User: An arginine on a loop of carbonic anhydrase from Candidatus Berkelbacteria meets two aspartates and a tyrosine from a 76-residue minibinder.

Target sequence: MENIMSHIAPNIVVACVDFRFQNEFLAHCNKQLGNKTFDYLTYPGASKAILDRKSRDAIFSAISTLVKIHQTEMVVILDHIDCGAYGGSVRFSNIKDEINFHKEKLTEAGELLTKEFPEIKVGLLIYNYRQNKLLTV

Starting binder: QYFNFPFDANGNEVDEDDPLDELLDDNSPKAKATVAALSKILGLSDEDSMIALKLYLYRGPDEAARYIEKARRAAQ

Predicted starting complex, target first:
Amino acid sequence: MENIMSHIAPNIVVACVDFRFQNEFLAHCNKQLGNKTFDYLTYPGASKAILDRKSRDAIFSAISTLVKIHQTEMVVILDHIDCGAYGGSVRFSNIKDEINFHKEKLTEAGELLTKEFPEIKVGLLIYNYRQNKLLTV
Amino acid sequence: QYFNFPFDANGNEVDEDDPLDELLDDNSPKAKATVAALSKILGLSDEDSMIALKLYLYRGPDEAARYIEKARRAAQ
Repeated sequence: MENIMSHIAPNIVVACVDFRFQNEFLAHCNKQLGNKTFDYLTYPGASKAILDRKSRDAIFSAISTLVKIHQTEMVVILDHIDCGAYGGSVRFSNIKDEINFHKEKLTEAGELLTKEFPEIKVGLLIYNYRQNKLLTV
Repeated sequence: QYFNFPFDANGNEVDEDDPLDELLDDNSPKAKATVAALSKILGLSDEDSMIALKLYLYRGPDEAARYIEKARRAAQ
């Protein structure tokens, strides 16, 4: 355990607030990005929050601040299966349709991030809790 | 200017067979047969029974039970 901590967090993770998956989201992010390497920003729906104008303004304001104070290099948008903000898994005919839906929404949200923060890398992820796995877009 | 994570084992697009995926596919014969049986047992439409089945499989028995009760009241 280190007694000195860096003030640089190269990543921001924008994830859904879904209470069922908090531990799993952080565990996967720690595994993939490294411990103490990311700010963790949550809002209902993750990609949906970026696509909706009002929440996008708040999230982008937070990202702009974090880029300045933590020298952020990448923003990751982390969606998940059975997302209540999108109406839950019940609205999809099957898992492939649900995953494709999230791929489309994440891509749209990533385009907005790139337009606003052209020097920032964007990662697009879907958590599938039934298999405890992250899928990349 | 997108950059995908260099994610290892969890970044696959490869189909992982979940034994429940067939039951959760609305168009599969197994799902249709299960929904039809549930409709008879629950006294609900096929649409409501499909939603109840999905809630049971995605979220557990309590959420399915709440939906079934709501659907029964709406059918009065």

Reply: That is the target's R130. The complexes here are computer models, and every binding outcome is a prediction drawn from them. Swapped residues belong to the binder and their contact partners to the target. Each design is compared with the working design, the best so far.

User: Take G11T+N12Y. Both sit in the binder's long loop, where G11's backbone hydrogen-bonds to T136 and N12 grazes K133. Which way would binding move?

Reply: Probably nowhere, so the working design stays. Y12 rests against I99 and L135, but the T136 bond goes, as do hydrogen bonds from binder Y2 and K54. Gains and losses may cancel.

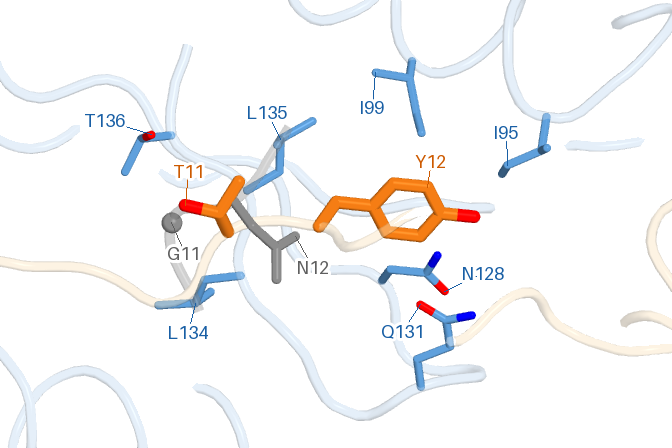
G11T+N12Y near target I99, L135 and T136, with old side chains gray, new ones orange and target residues blue. The close-ups each come from a single predicted structure, whose polar contacts are dashed; the discussion ignores those that don't recur across predictions.

User: E16 bonds to Q131 and pairs with K133, while D26 shares a backbone hydrogen bond with S93. Tighter or looser after E16T+D26W?

Reply: Looser, by prediction, with no reliable pose. Losing the K133 salt bridge or adding tryptophan's bulk could be responsible.

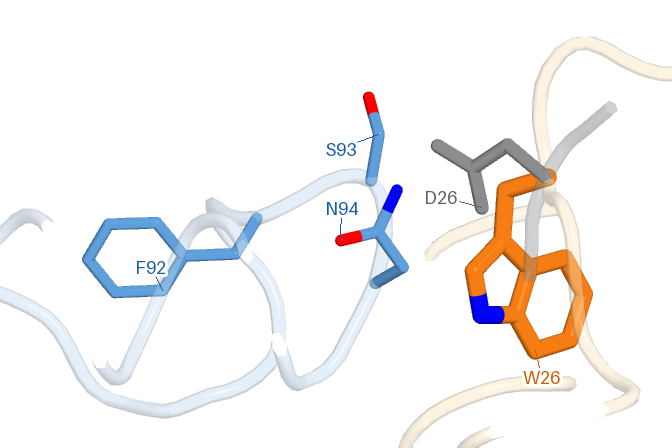
D26W beside target F92, S93 and N94.

User: F3 lies against M74 and K121, D18 pairs with R130, and D25 touches N94. Would you expect F3I+D18S+D25Q to help?

Reply: No, it should hinder binding badly. The placement is uncertain, though serine cannot replace D18's charge.

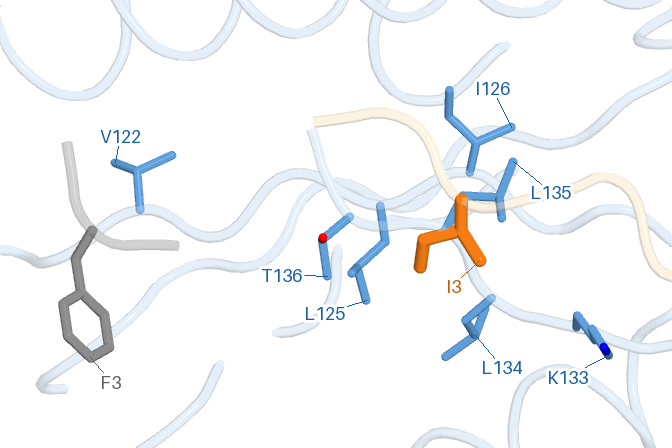
F3I near target V122 and L125, overlaid on the earlier pose.

User: N10 has no steady partner, and D21 forms a salt bridge with R130. Is N10D+D21F an upgrade or a downgrade?

Reply: A predicted upgrade, and the new working design. D10 touches K133 and hydrogen-bonds to L134's backbone, while F21 covers I95 and K96. Binder G11 also gains a backbone pairing with T136. Securing the strand edge and burying nonpolar surface plausibly outweigh the lost bridge.

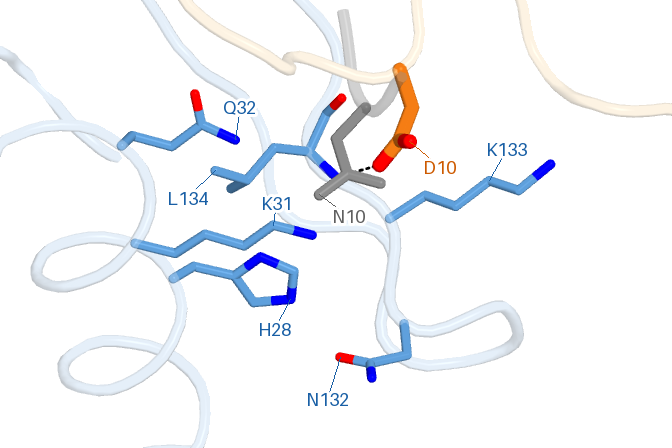
N10D beside target K133 and L134.

User: E16 now pairs with K96, L24 leans on R130, and L57, in helix 2, bonds to R130 through its backbone. Where would E16Q+L24F+L57I take binding?

Reply: Downward, most likely. Q16 and I57 find no steady partners, F24 only skims S93 through I95, and the pose shifts. Giving up the K96 bridge and two R130 contacts may explain it.

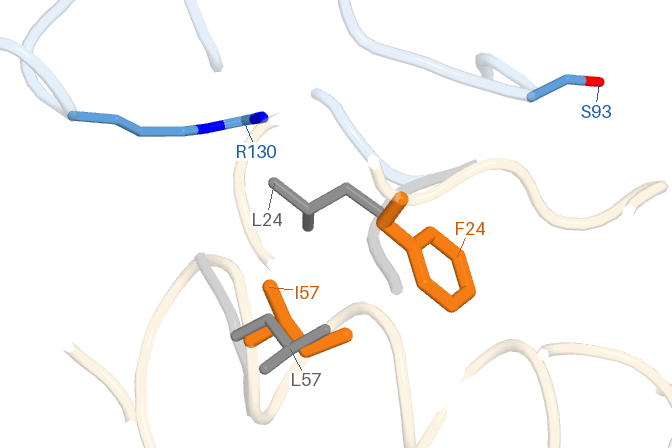
L24F and L57I near target S93 and R130.

User: D15 pairs with K133, and R59 pairs with D82 while sitting near R20. Tighter or looser with D15K+R59Q?

Reply: Much looser in the model, which settles on no dependable pose. Both salt bridges become impossible, and K15 could repel K133.

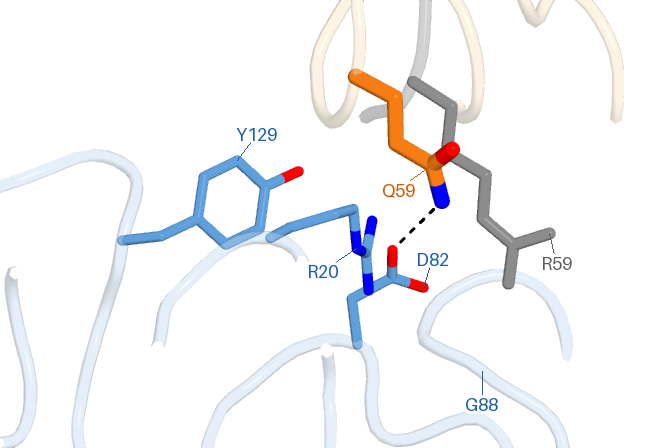
R59Q near target R20 and D82.

User: N4 has no steady contact, F5 rests on V76 and L125, and D25 touches N94. Should N4T+F5N+D25H help?

Reply: No, it should hurt considerably. The geometry is unresolved, but polar asparagine seems a poor match for F5's greasy patch.

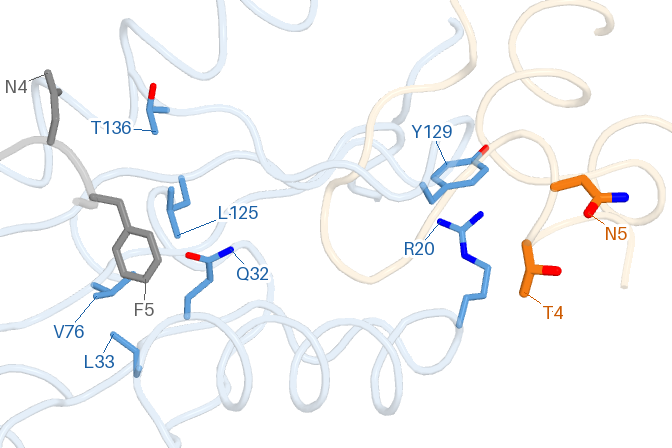
N4T and F5N near target V76 and L125, overlaid on the earlier pose.

User: V14 nestles against I95, K96 and I99, L20 brushes R130, and D26 holds S93. Upgrade or downgrade for V14S+L20D+D26E?

Reply: An expected upgrade, so all three carry forward. D20 forms a salt bridge with R130, and E26 adds a hydrogen bond to S93 while keeping the backbone pairing. These gains may outweigh S14's loss of steady contact.

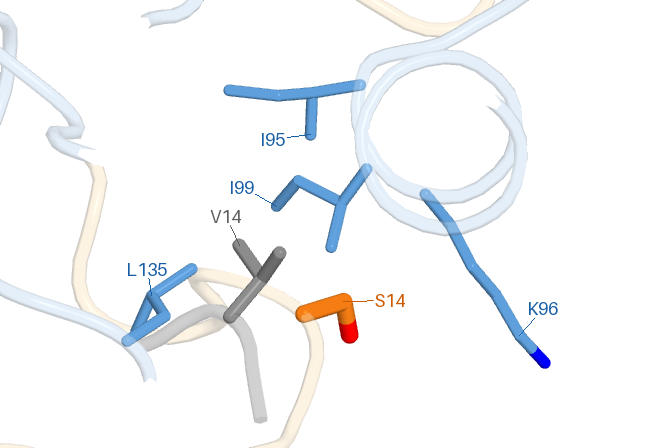
V14S near target I95, K96 and I99.

User: F5 touches L125. Y58 lies against S89 and R130, its backbone bonded to Y129. Which way would F5L+Y58R move binding?

Reply: Sharply downward, most likely. L5 contacts G123 instead, and R58 keeps S89 and Y129 but loses R130. A ring can lie along an arginine, whereas another positive charge may be repelled. Either swap could contribute.

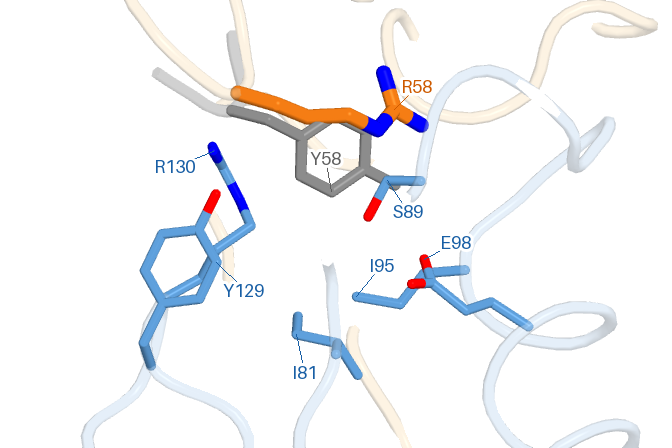
Y58R near target S89, Y129 and R130.

User: With F5 against L125, A9 lacking a partner and D18 paired with R130, is F5M+A9V+D18N tighter or looser?

Reply: Far looser, as modelled. V9 reaches L134 and T136, but M5 has no steady contact and neutral N18 merely skirts R130 and Q131. The lost ring and charge are both suspects.

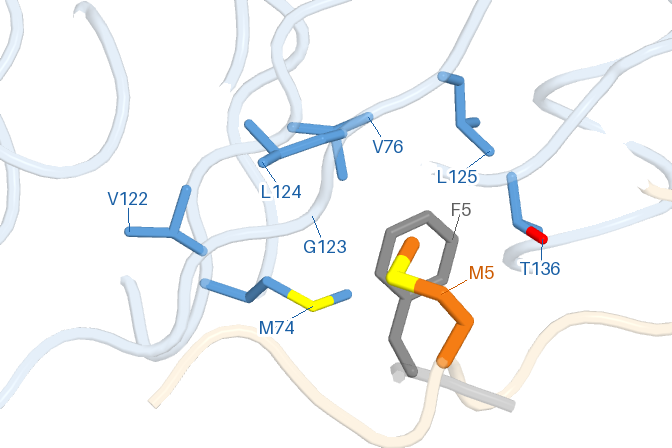
F5M near target M74, V76 and L125.

User: E26 bonds to S93, and K54 donates hydrogen bonds to the backbone of V90 and F92. Would E26R+K54Y help engagement?

Reply: No, it should hinder it greatly. R26 takes over those bonds, Y54 bonds to D82, and binder L55 loses V90. The new contacts look reasonable and don't explain so large a drop.

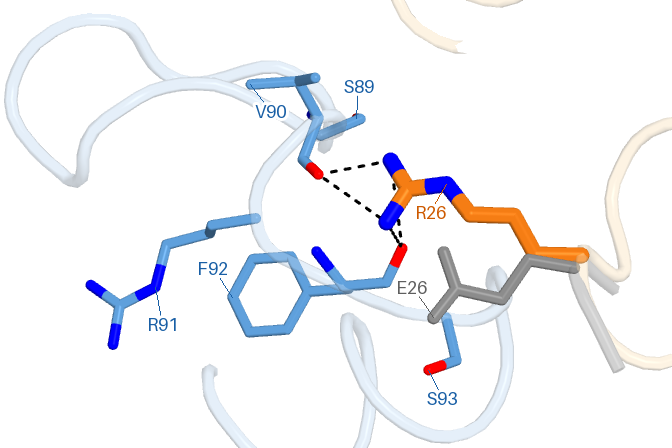
E26R beside target V90, F92 and S93.

User: Y2 contacts V122 and L124, G11 lightly touches L134 through T136, and K54 holds V90 and F92. Is Y2Q+G11T+K54Y an upgrade or a downgrade?

Reply: A large predicted downgrade, without a trustworthy pose. K54Y features in both steep drops in a row, hinting that the lysine matters, though it never changes alone.

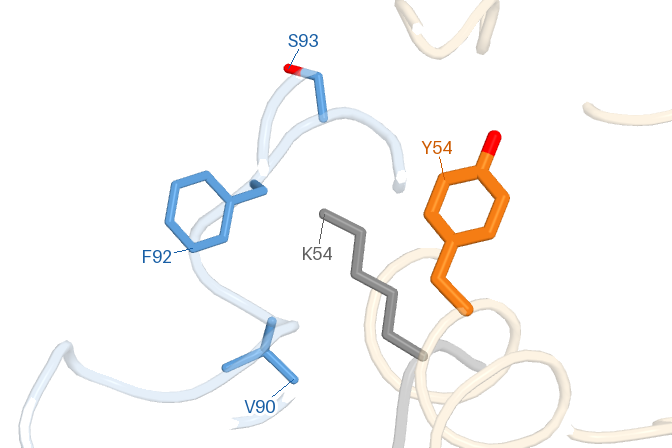
K54Y near target V90, F92 and S93, overlaid on the earlier pose.

User: F3 grazes M74 and V122, D8's backbone bonds to Q32, and S14 has no steady partner. Where would F3P+D8E+S14V send binding?

Reply: Upward, most likely, and this becomes the working design. P3 and E8 make only faint contacts, but the restored V14 sits against K96 and I99. Binder A9, D10 and G11 gain contacts with L134 and T136, suggesting a better-seated loop.

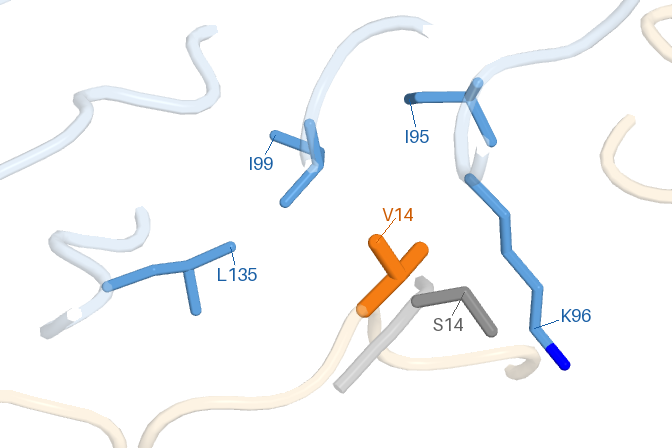
S14V near target K96 and I99.

User: Y2 now just brushes T107, D10 grips K133 and L134, and D25 touches N94. Tighter or looser after Y2F+D10E+D25F?

Reply: Predicted to be much looser. No convincing pose emerges, so the cause stays open.

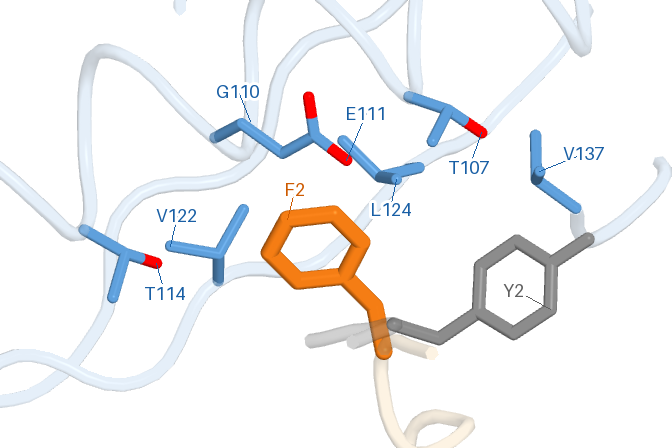
Y2F near target T107, G110 and E111.

User: A9 rests on L134, and N12's backbone bonds to K103. Would you expect A9D+N12S to help?

Reply: No, it should weaken binding. Both new residues make only glancing contacts, the pose shifts, and binder D10 loses K133 and L134. A charge beside that leucine may unsettle the pairing.

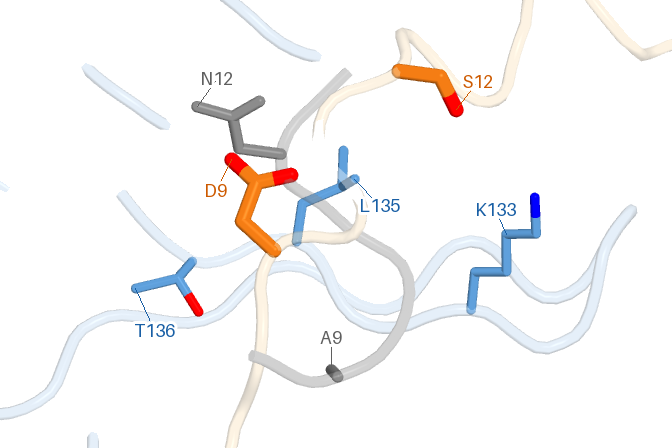
A9D and N12S near target K133, L135 and T136.

User: G11 pairs with T136's backbone, D17 skims Q131, and E26 bonds to S93. Upgrade or downgrade for G11N+D17T+E26L?

Reply: A steep downgrade in the prediction. N11 and T17 have no steady partners, and L26 keeps only the backbone bond and a touch on S93. Lost hydrogen bonds at both ends of this stretch probably add up.

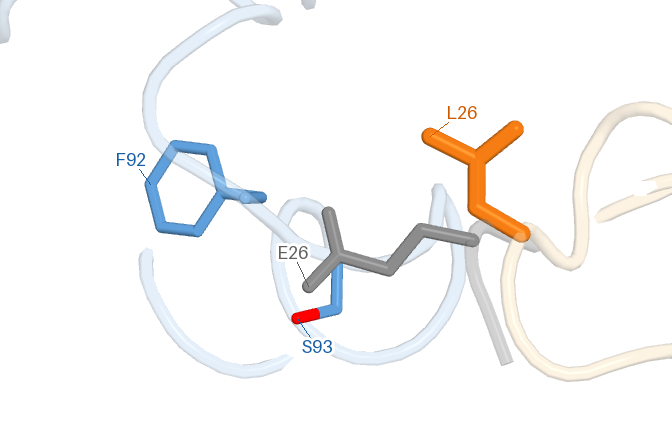
E26L beside target F92 and S93.

User: D10 bonds to L134, D25 touches N94, and I51 in helix 2 grazes V90. Which way would D10E+D25G+I51F move binding?

Reply: Downward, most likely. F51 gains a firmer contact with V90, but G25 hardly reaches N94, and E10 loses the side-chain bond to L134's backbone. Glutamate may be too long there.

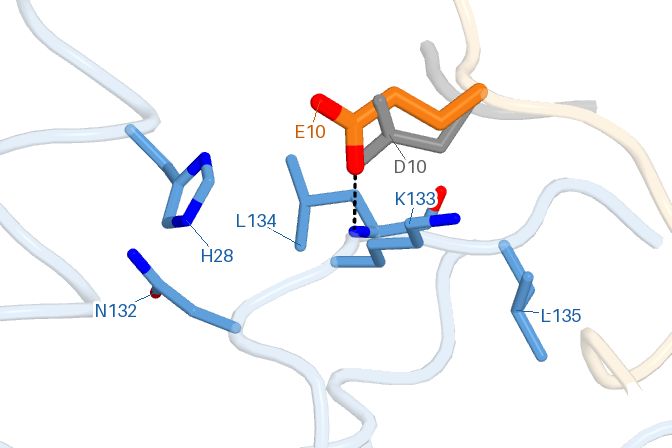
D10E beside target K133 and L134.

User: P3 lightly touches G110, V122 and L124, while D15 contacts Q131 and pairs with K133. Tighter or looser with P3G+D15E?

Reply: Neither, by prediction, so the working design stays. G3 gives up little, and E15 preserves the salt bridge, suggesting that charge matters more than length here.

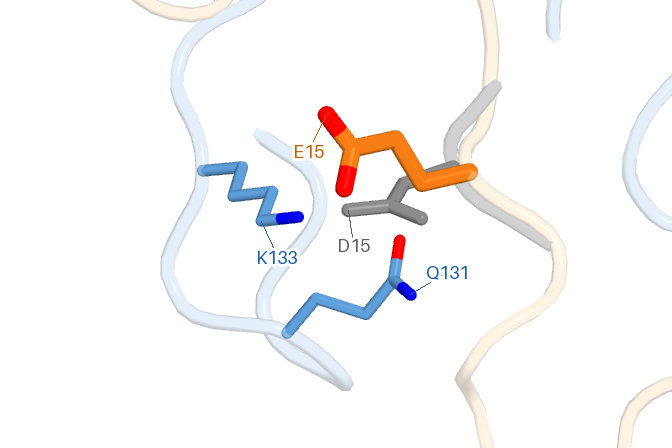
D15E beside target Q131 and K133.

User: E8 grazes T136, A9 rests on L134, and E26 bonds to S93. Should E8K+A9L+E26H help?

Reply: No, it should hinder binding. K8's backbone bonds to Q32 and L9 reaches L125 and T136, but H26 loses the extra S93 bond. Binder G11 and K54 each lose a hydrogen bond too, which may outweigh the added contacts.

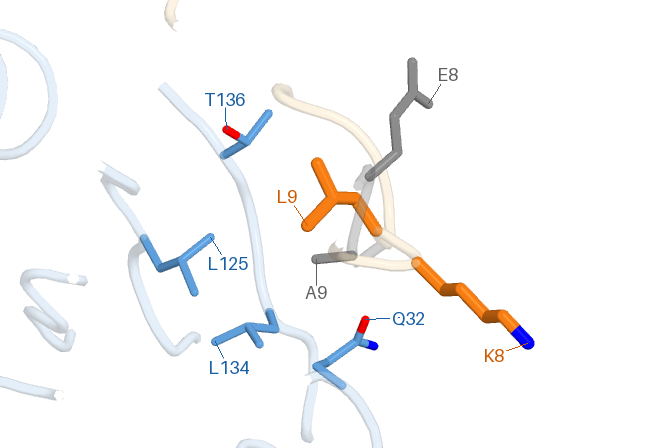
E8K and A9L near target Q32, L125 and T136.

User: Which design comes out best, and what does this target want?

Reply: The best carries F3P+D8E+N10D+L20D+D21F+D26E. It is predicted to bind far better than the start, with a confidently modelled interface.

Final binder: QYPNFPFEADGNEVDEDDPDFELLDENSPKAKATVAALSKILGLSDEDSMIALKLYLYRGPDEAARYIEKARRAAQ

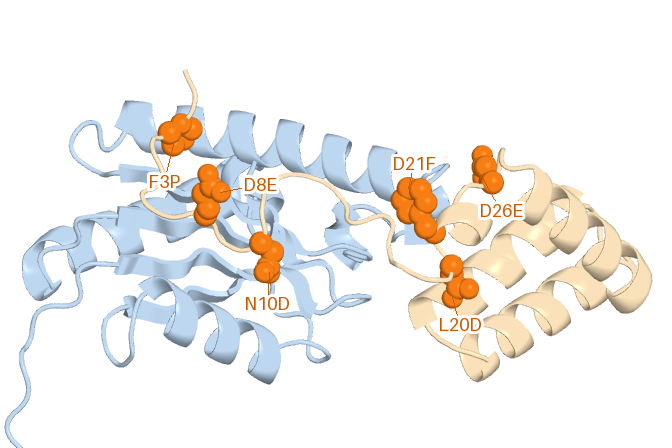
The whole final complex, with the target pale blue, the binder pale orange and changed side chains as orange spheres.

Reply: The predictions favor acidic binder residues facing the target's positive charges: D18 and D20 at R130, either acid at position 15 for K133, and E16 at K96. They favor small residues along the target's L134 to T136 strand, with binder A9 and G11 flanking a short, hydrogen-bonding D10.

Nonpolar patches suit binder F5 against M74 and L125, F7 against L33, and V14 and F21 around I95, K96 and I99. The target's S89 to N94 stretch suits binder E26, D25 and K54, while Y58 lies along R130.

The models argue against removing those charges, replacing the rings at 5 and 58, or trading hydrogen bonds for bulk. Because the swaps come in groups, each preference for a single position remains an inference.